The target is an EthD family reductase from Actinomycetes.

Target sequence: MTVKLMVLYTQPVDGDAFDEHYLGVHAPLVEAVPGLQRWESARVSGAADGGESTFHRVAELYFTDMESLEAALGSDEGRATGRDYRQIAPPGSRMFIAALDE

Starting nanobody, numbered sequentially rather than by an antibody scheme: AVQLQASGGGFVQPGGSLRLSCAASGFTISNYAMGWFRQAPGKEREFVSSITSRGSYTNYADSVKGRFTISRDNSKNTVYLQMNSLRAEDTATYYCAKLVIDSNLGFYDYWGQGTQVTVSS

Predicted complex (target, then binder):
């Protein structure tokens, strides 16, 4: 069963500075994670009602199954990614795991 | 309450062996990846080893590869760390950990008291 790790970053003090670090430092760490099938990240441009979004950036990381995700997070590369997440994620940021239908 | 009780530490000479156990209570380990961390006095806590929920994958810090083996027995709700060819630099308090998202330890969280391992001649 394909699974994904979903990461929602809340608004940082400086969104452009956050993205500079994210794209220059965090994304390369993610790219190195073993067993990662594919991933996407995007800067949120706004809420659907036209107002400010609670979230600044969304990422989705795809793995073959739950154990592959677990092994990836426990690898040297996965743990480095987790440490960087902890340093950069603003208060209220969320992670969760979802199983893909089919 | 959720508890992770590490045991099996002790005093051992260089080159010796110890086997650590981590008994979990308050939750069933079969659904979680588990791991070991250690901390020496005056040093930051460091990753030692991890094992996936069904045991299909393991990870080891470079400093312990080939000497330490992690295992699990889900029927006993217990994780083990077999430590061989011990060195003075392995001296530390060893903590059992559970994989948790949003962990302060980069996807792992530890609970309970650790067990002291002292390697000295």

All structures and binding effects described here are predicted by computation, and none has been measured.

## Candidate 1: G106Q

G106Q, in the binder's CDR3, makes no appreciable difference to the prediction. The glycine has no consistent contact with the target, whereas glutamine reaches target Y85. An added contact need not be an advantage, and the starting design remains the template, the best design so far and the basis for the next edit.

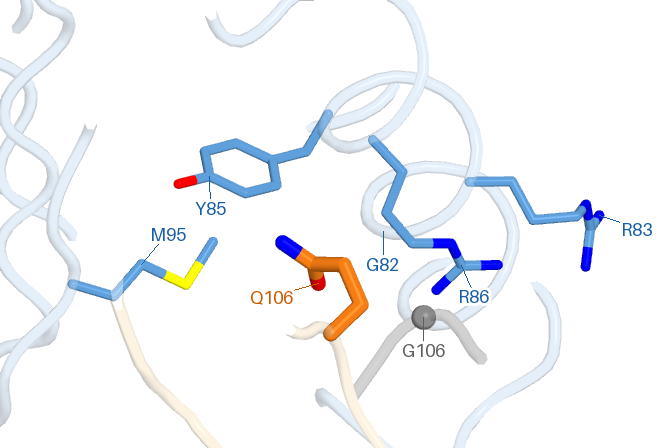
G106Q near target Y85, with the old side chain in gray, the new one in orange and target residues in blue. Throughout, dashed lines are the polar contacts of just the one model drawn; the text follows the consensus of the predictions, so the two can differ.

## Candidate 2: T52Y

T52Y brings a large predicted loss. In CDR2, T52 hydrogen-bonds to target E67 and lies against E67, E70 and A71 on a target helix. With tyrosine, the binder cannot be placed reliably on the target. A phenol ring probably needs more room than this close approach allows.

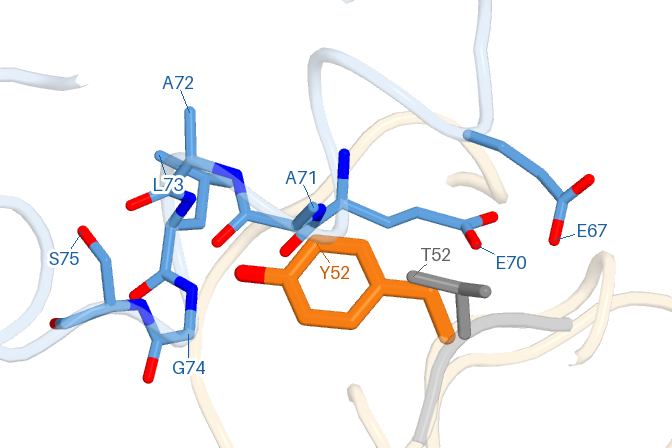
T52Y overlaid on the template's pose, beside target E67, E70 and A71.

## Candidate 3: A33K

With A33K in CDR1, the candidate comes out far behind in the prediction. The alanine methyl rests against target E70. Lysine might seem a natural partner for that glutamate, but no convincing complex emerges, which suggests that opposite charge cannot make up for a side chain too long for the space.

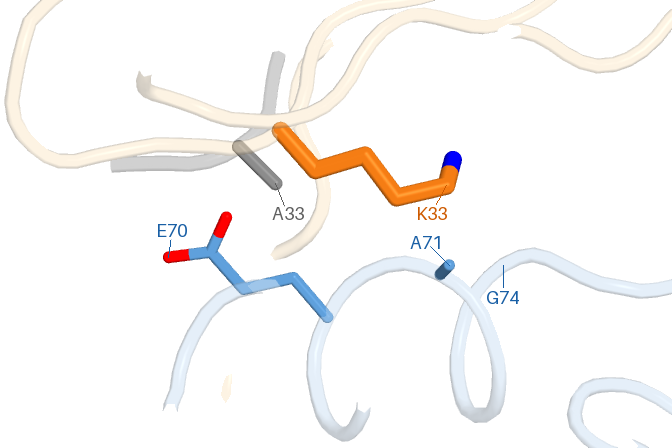
A33K with target E70, A71 and G74.

## Candidate 4: R54G/S56D/Y57V/L99S

Together, R54G/S56D/Y57V/L99S cause a large predicted loss. In the template, binder R54 and S56 hydrogen-bond to target E67, Y57 covers target E67, S68 and A71, and L99 in CDR3 meets target E70 and L73.

The candidate has no dependable binding geometry. Aspartate at 56 would set a negative charge against target E67, and the other three edits shorten side chains that touch the helix. Either effect could contribute, but the loss cannot be assigned to one edit.

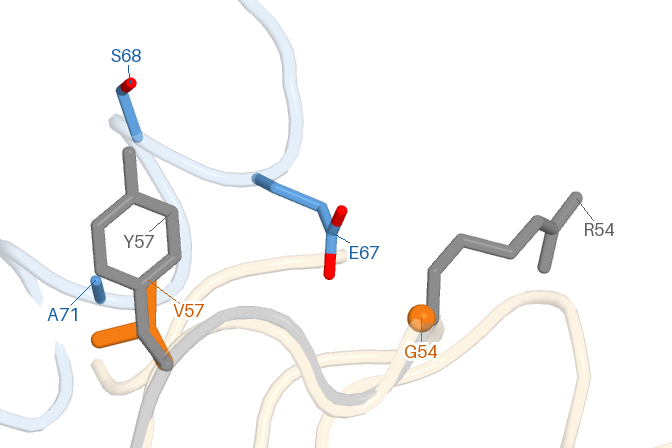
Y57V and R54G overlaid on the template's pose, with target E67, S68 and A71.

## Candidate 5: F107W

F107W comes out ahead in the prediction. Phenylalanine at this CDR3 position contacts target L73, G82 and M95. Tryptophan keeps these partners and adds L5, G78 and T81. It also forms hydrogen bonds to the backbone of target L73 and G78 and, through its own backbone, to target R86.

The larger indole appears to fill the space between the target's helices and strands more fully, and it has an NH donor that phenylalanine lacks. Elsewhere, binder S56 settles against target E67, while T52 loses contact with target E70, and N59 with target A71 and G74. This candidate becomes the template.

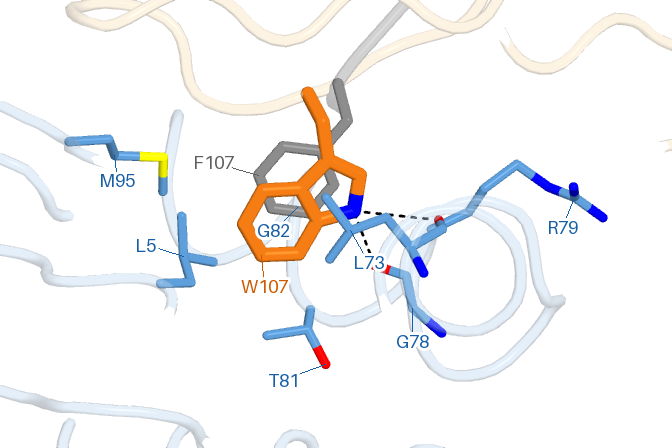
F107W among target L5, L73, G78, T81, G82 and M95.

## Candidate 6: S53R

The prediction is essentially unchanged by S53R in CDR2. Serine hydrogen-bonds to target E70 through both backbone and side chain. Arginine keeps the backbone bond, forms a salt bridge with E70 and lies along target M66 and E67. Meanwhile binder T52 regains contact with target E70 and binder L99 loses it. The cost of desolvating and ordering an arginine may cancel its added contacts, and the template keeps serine.

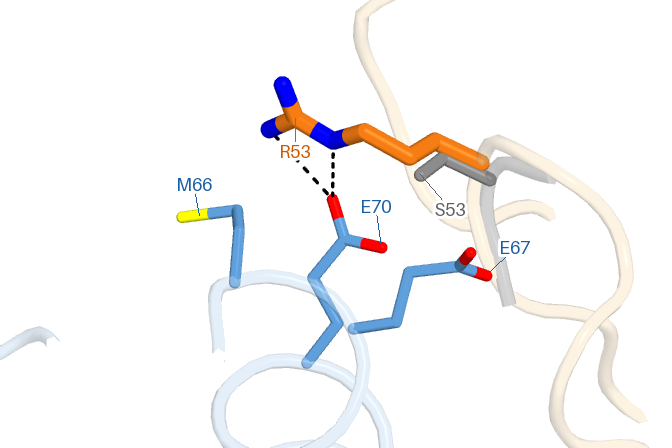
S53R beside target M66, E67 and E70.

## Candidate 7: G106L

G106L gives a predicted loss. Glycine only grazes target Y85 and M95, while leucine presses against target G82 and M95. Among other shifts, the neighboring W107 loses its hydrogen bond to target L73, and framework F37 parts from target R79. A branched hydrophobic group here may disturb how the loop sits.

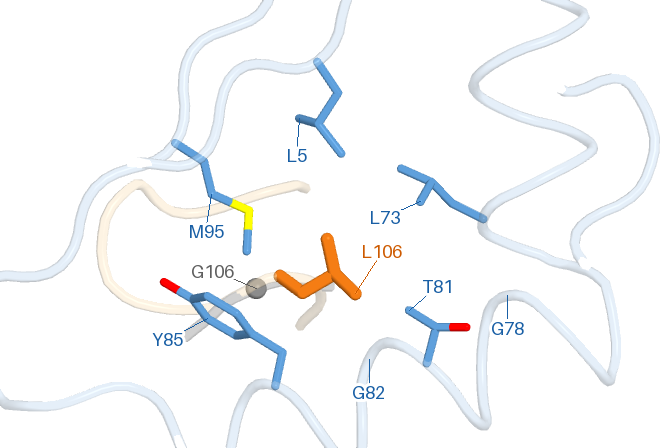
G106L with target residues including L73, G82, Y85 and M95.

## Candidate 8: G55K

G55K leaves the candidate level with the template in the prediction. This CDR2 position hydrogen-bonds to target E67 through its backbone, which lysine does just as glycine does. The added positive charge makes no salt bridge, and the edit is not kept.

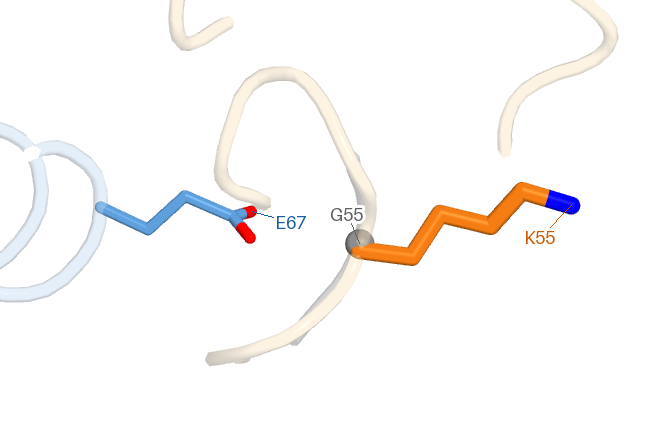
G55K next to target E67.

## Candidate 9: T52R

A large predicted loss follows from T52R. Threonine fits against target E67 and A71 and hydrogen-bonds to E67, but the arginine variant finds no reliable position on the target. Since tyrosine has the same effect, size is the likely problem, even with a charge that complements the nearby glutamates.

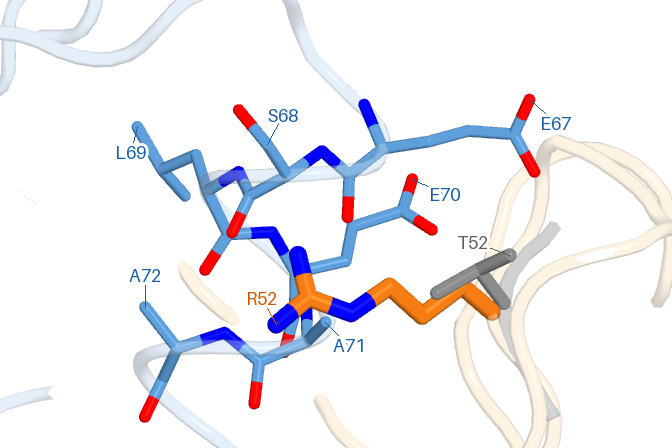
T52R overlaid on the template's pose, along target E67 to A72.

## Candidate 10: T52S/S53R/S103E/N104Y

The combination T52S/S53R/S103E/N104Y yields a predicted gain. In CDR2, S52 preserves the hydrogen bond to target E67 while giving up contact with A71. Binder R53 lies along target M66 and E67 and forms a salt bridge with E70, and the unedited R54 gains one with target E67.

In CDR3, E103 retains the backbone-to-backbone hydrogen bond with target M95. Y104 trades asparagine's hydrogen bond to target R94 for packing against G92 and R94, a role suited to a broad ring. S53R alone makes no difference on this template, so the gain presumably involves the other edits, though none is isolated. All four enter the template.

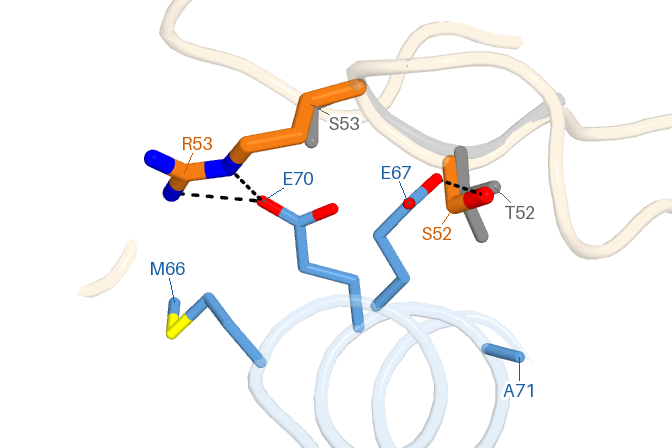
S53R and T52S beside target M66, E67, E70 and A71.

## Candidate 11: G106V

G106V comes out behind in the prediction. Where glycine merely brushes target Y85 and M95, valine contacts L73 and M95, both partners of binder W107. Among other changes, W107 loses touch with target L5, and framework D62 approaches the like-charged target D76. As with leucine, the hydrophobic side chain may compete with the tryptophan for space. The tolerated glutamine contacts target Y85 instead, and has F107 as its neighbor.

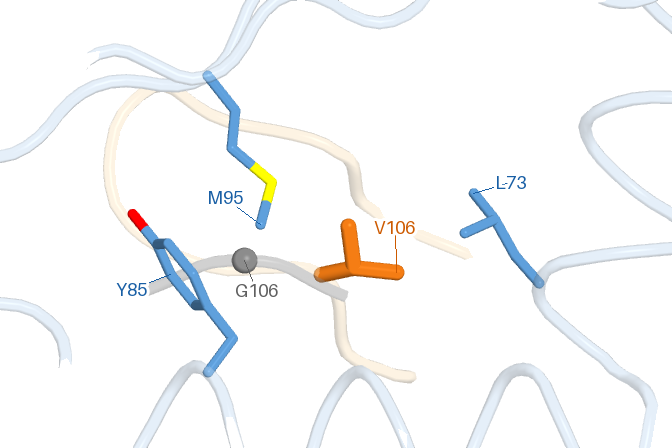
G106V near target L73, Y85 and M95.

## Candidate 12: R53S/E103P/W107F/D109E

For R53S/E103P/W107F/D109E, the result is a predicted loss. Binder S53 replaces the salt bridge to target E70 with a hydrogen bond, and P103 keeps the backbone bond to target M95. F107 lacks tryptophan's contact with target L5 and its hydrogen bonds to L73 and G78. Binder R54 also loses its salt bridge to target E67, and Y104 its contact with target G92.

A new salt bridge from E109 to target R79 does not offset these changes. Reversing the earlier F107W gain is a plausible cause, but this candidate cannot separate the four edits.

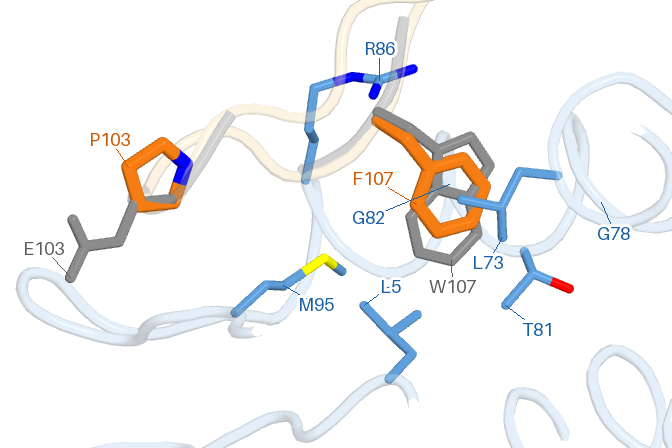
W107F and E103P with target residues including L5, L73, G78 and M95.

## Candidate 13: E103P

On its own, E103P is neutral in the prediction. The backbone hydrogen bond to target M95 survives, although binder Y104 slips away from target G92. Proline has no amide hydrogen, so the bond presumably uses its carbonyl. This edit alone is therefore unlikely to explain the previous loss. The template keeps E103.

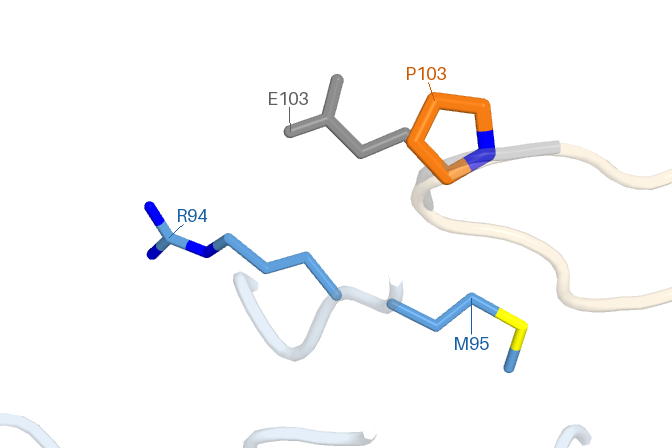
E103P beside target R94 and M95.

## Candidate 14: S50H

S50H produces neither a predicted gain nor a loss. Serine at this CDR2 position scarcely reaches target G74, whereas histidine rests against it. Binder W107 also loses its hydrogen bond to target L73. The two changes may balance, or both may matter little, and the edit is not carried forward.

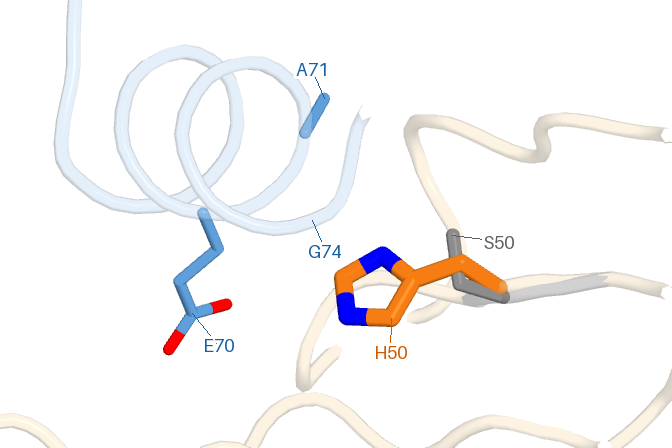
S50H with target E70, A71 and G74.

## Candidate 15: R54G

With R54G, the prediction stays about where it is. Glycine gives up arginine's packing and salt bridge with target E67 but retains the backbone hydrogen bond. The main chain thus seems to be the useful part of this binder residue. The template is unchanged.

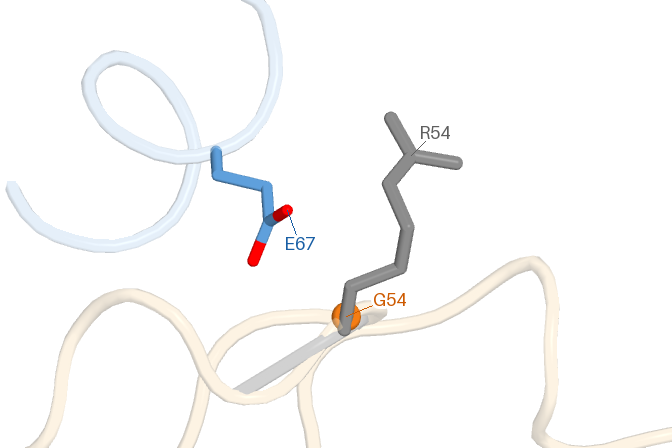
R54G next to target E67.

## Candidate 16: R53H

R53H comes out even in the prediction. Histidine covers target M66, E67 and E70 as arginine does and keeps the backbone bond to E70, with a side-chain hydrogen bond replacing the salt bridge. A polar partner for this glutamate appears to be enough. Arginine stays in the template.

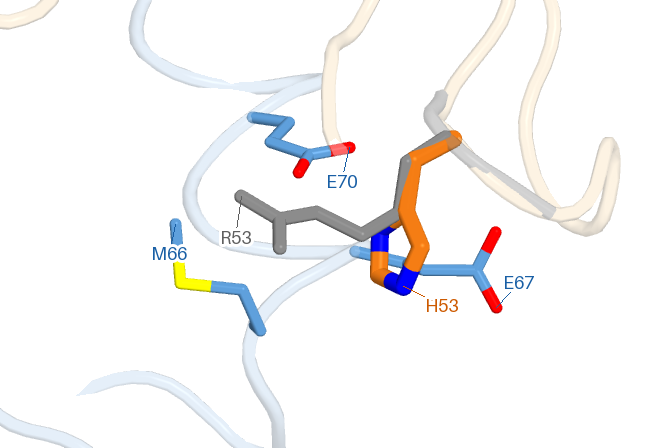
R53H beside target M66, E67 and E70.

## Candidate 17: I101Y

I101Y in CDR3 leads to a predicted loss. Isoleucine spans two hydrophobic target residues, L73 on a helix and I97 on a strand. Tyrosine leaves L73, lies along target M95, F96 and I97, and hydrogen-bonds to the backbone of the first two. Binder E103 and L105 gain contacts, while L99 loses target E70. The additions apparently do not replace a compact aliphatic fit between helix and strand.

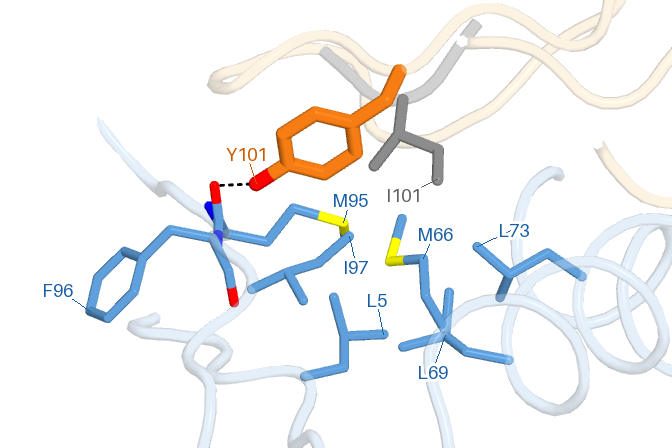
I101Y among target residues including L73, M95, F96 and I97.

## Candidate 18: S52H/R53W/R54K/E103Y

The candidate carrying S52H/R53W/R54K/E103Y falls far behind in the prediction. In the template, the three CDR2 residues engage target E67 and E70, and E103 pairs with the backbone of target M95. The new complex is too uncertain for its contacts to be read. Histidine at 52 fits the pattern of poorly tolerated bulk there, although the other edits may share responsibility.

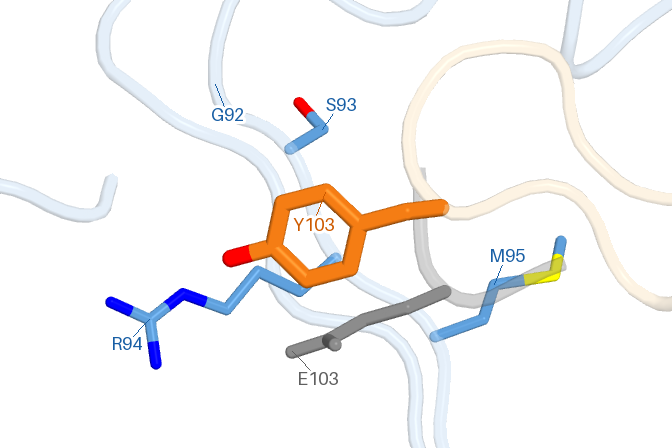
E103Y beside target G92, S93, R94 and M95.

## Candidate 19: D109F

D109F delivers a predicted gain. Aspartate at this CDR3 position makes only marginal contact with target R79, despite their opposite charges. Phenylalanine lies against both R79 and target G74, probably benefiting from the flat surfaces that arginine and glycine offer a ring. The gain comes even though binder F37 loses contact with target R79 and W107 loses its hydrogen bond to target L73. The edit is kept.

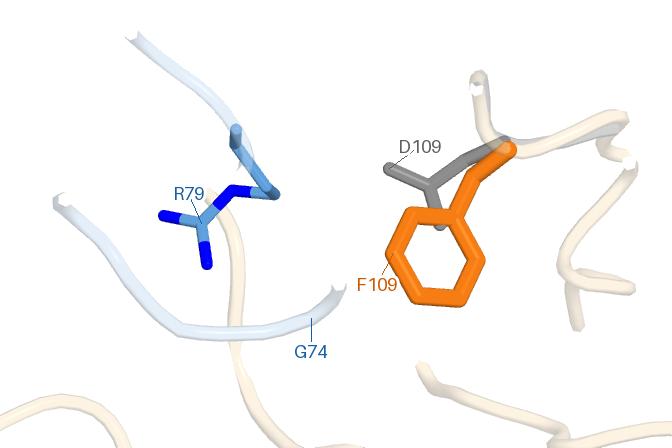
D109F with target G74 and R79.

## The resulting design

Candidate 19 is the best design overall, carrying T52S/S53R/S103E/N104Y/F107W/D109F. It comes out far ahead of the starting nanobody in the prediction, and its interface is modelled with confidence.

Final sequence: AVQLQASGGGFVQPGGSLRLSCAASGFTISNYAMGWFRQAPGKEREFVSSISRRGSYTNYADSVKGRFTISRDNSKNTVYLQMNSLRAEDTATYYCAKLVIDEYLGWYFYWGQGTQVTVSS

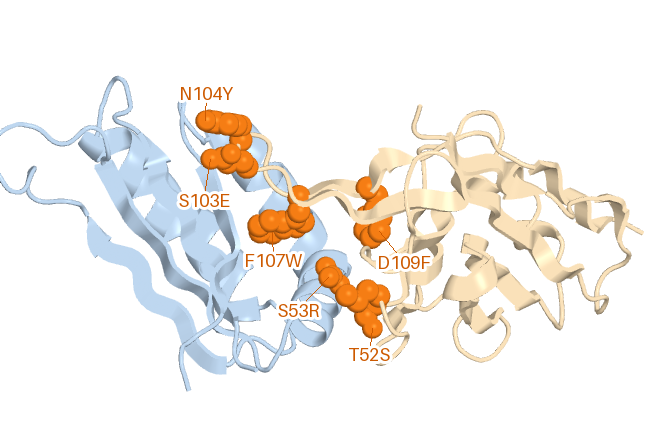
The whole final complex, with the target in pale blue, the binder in pale orange and side chains that differ from the start as orange spheres.

## What the target asks of a binder

The predictions favor a CDR2 that sits close against target E67 and E70, with backbone hydrogen bonds from binder positions 53 to 56. They prefer a small hydroxyl side chain at 52, serine or threonine, and alanine over lysine at 33 in CDR1. Position 53 accepts serine, arginine or histidine, each able to bond to target E70, while positive charge at 54 or 55 adds no evident benefit. Binder S56, Y57 and L99 are prudent to keep, though their individual contributions are unresolved.

In CDR3, the predictions favor tryptophan at 107 among target L5, L73, G82 and M95, and phenylalanine at 109 against target G74 and R79. These are the two gains traceable to single edits. Isoleucine is preferred to tyrosine at 101, between target L73 and I97. Position 103 meets target M95 through its backbone and tolerates different side chains, while Y104 is supported only as part of a combination.

The changes to avoid are bulk at 52, a long side chain at 33, and leucine or valine at 106 beside W107. Against this target, the predictions appear to reward a side chain that fits the available space more consistently than one that simply adds a contact or an opposite charge.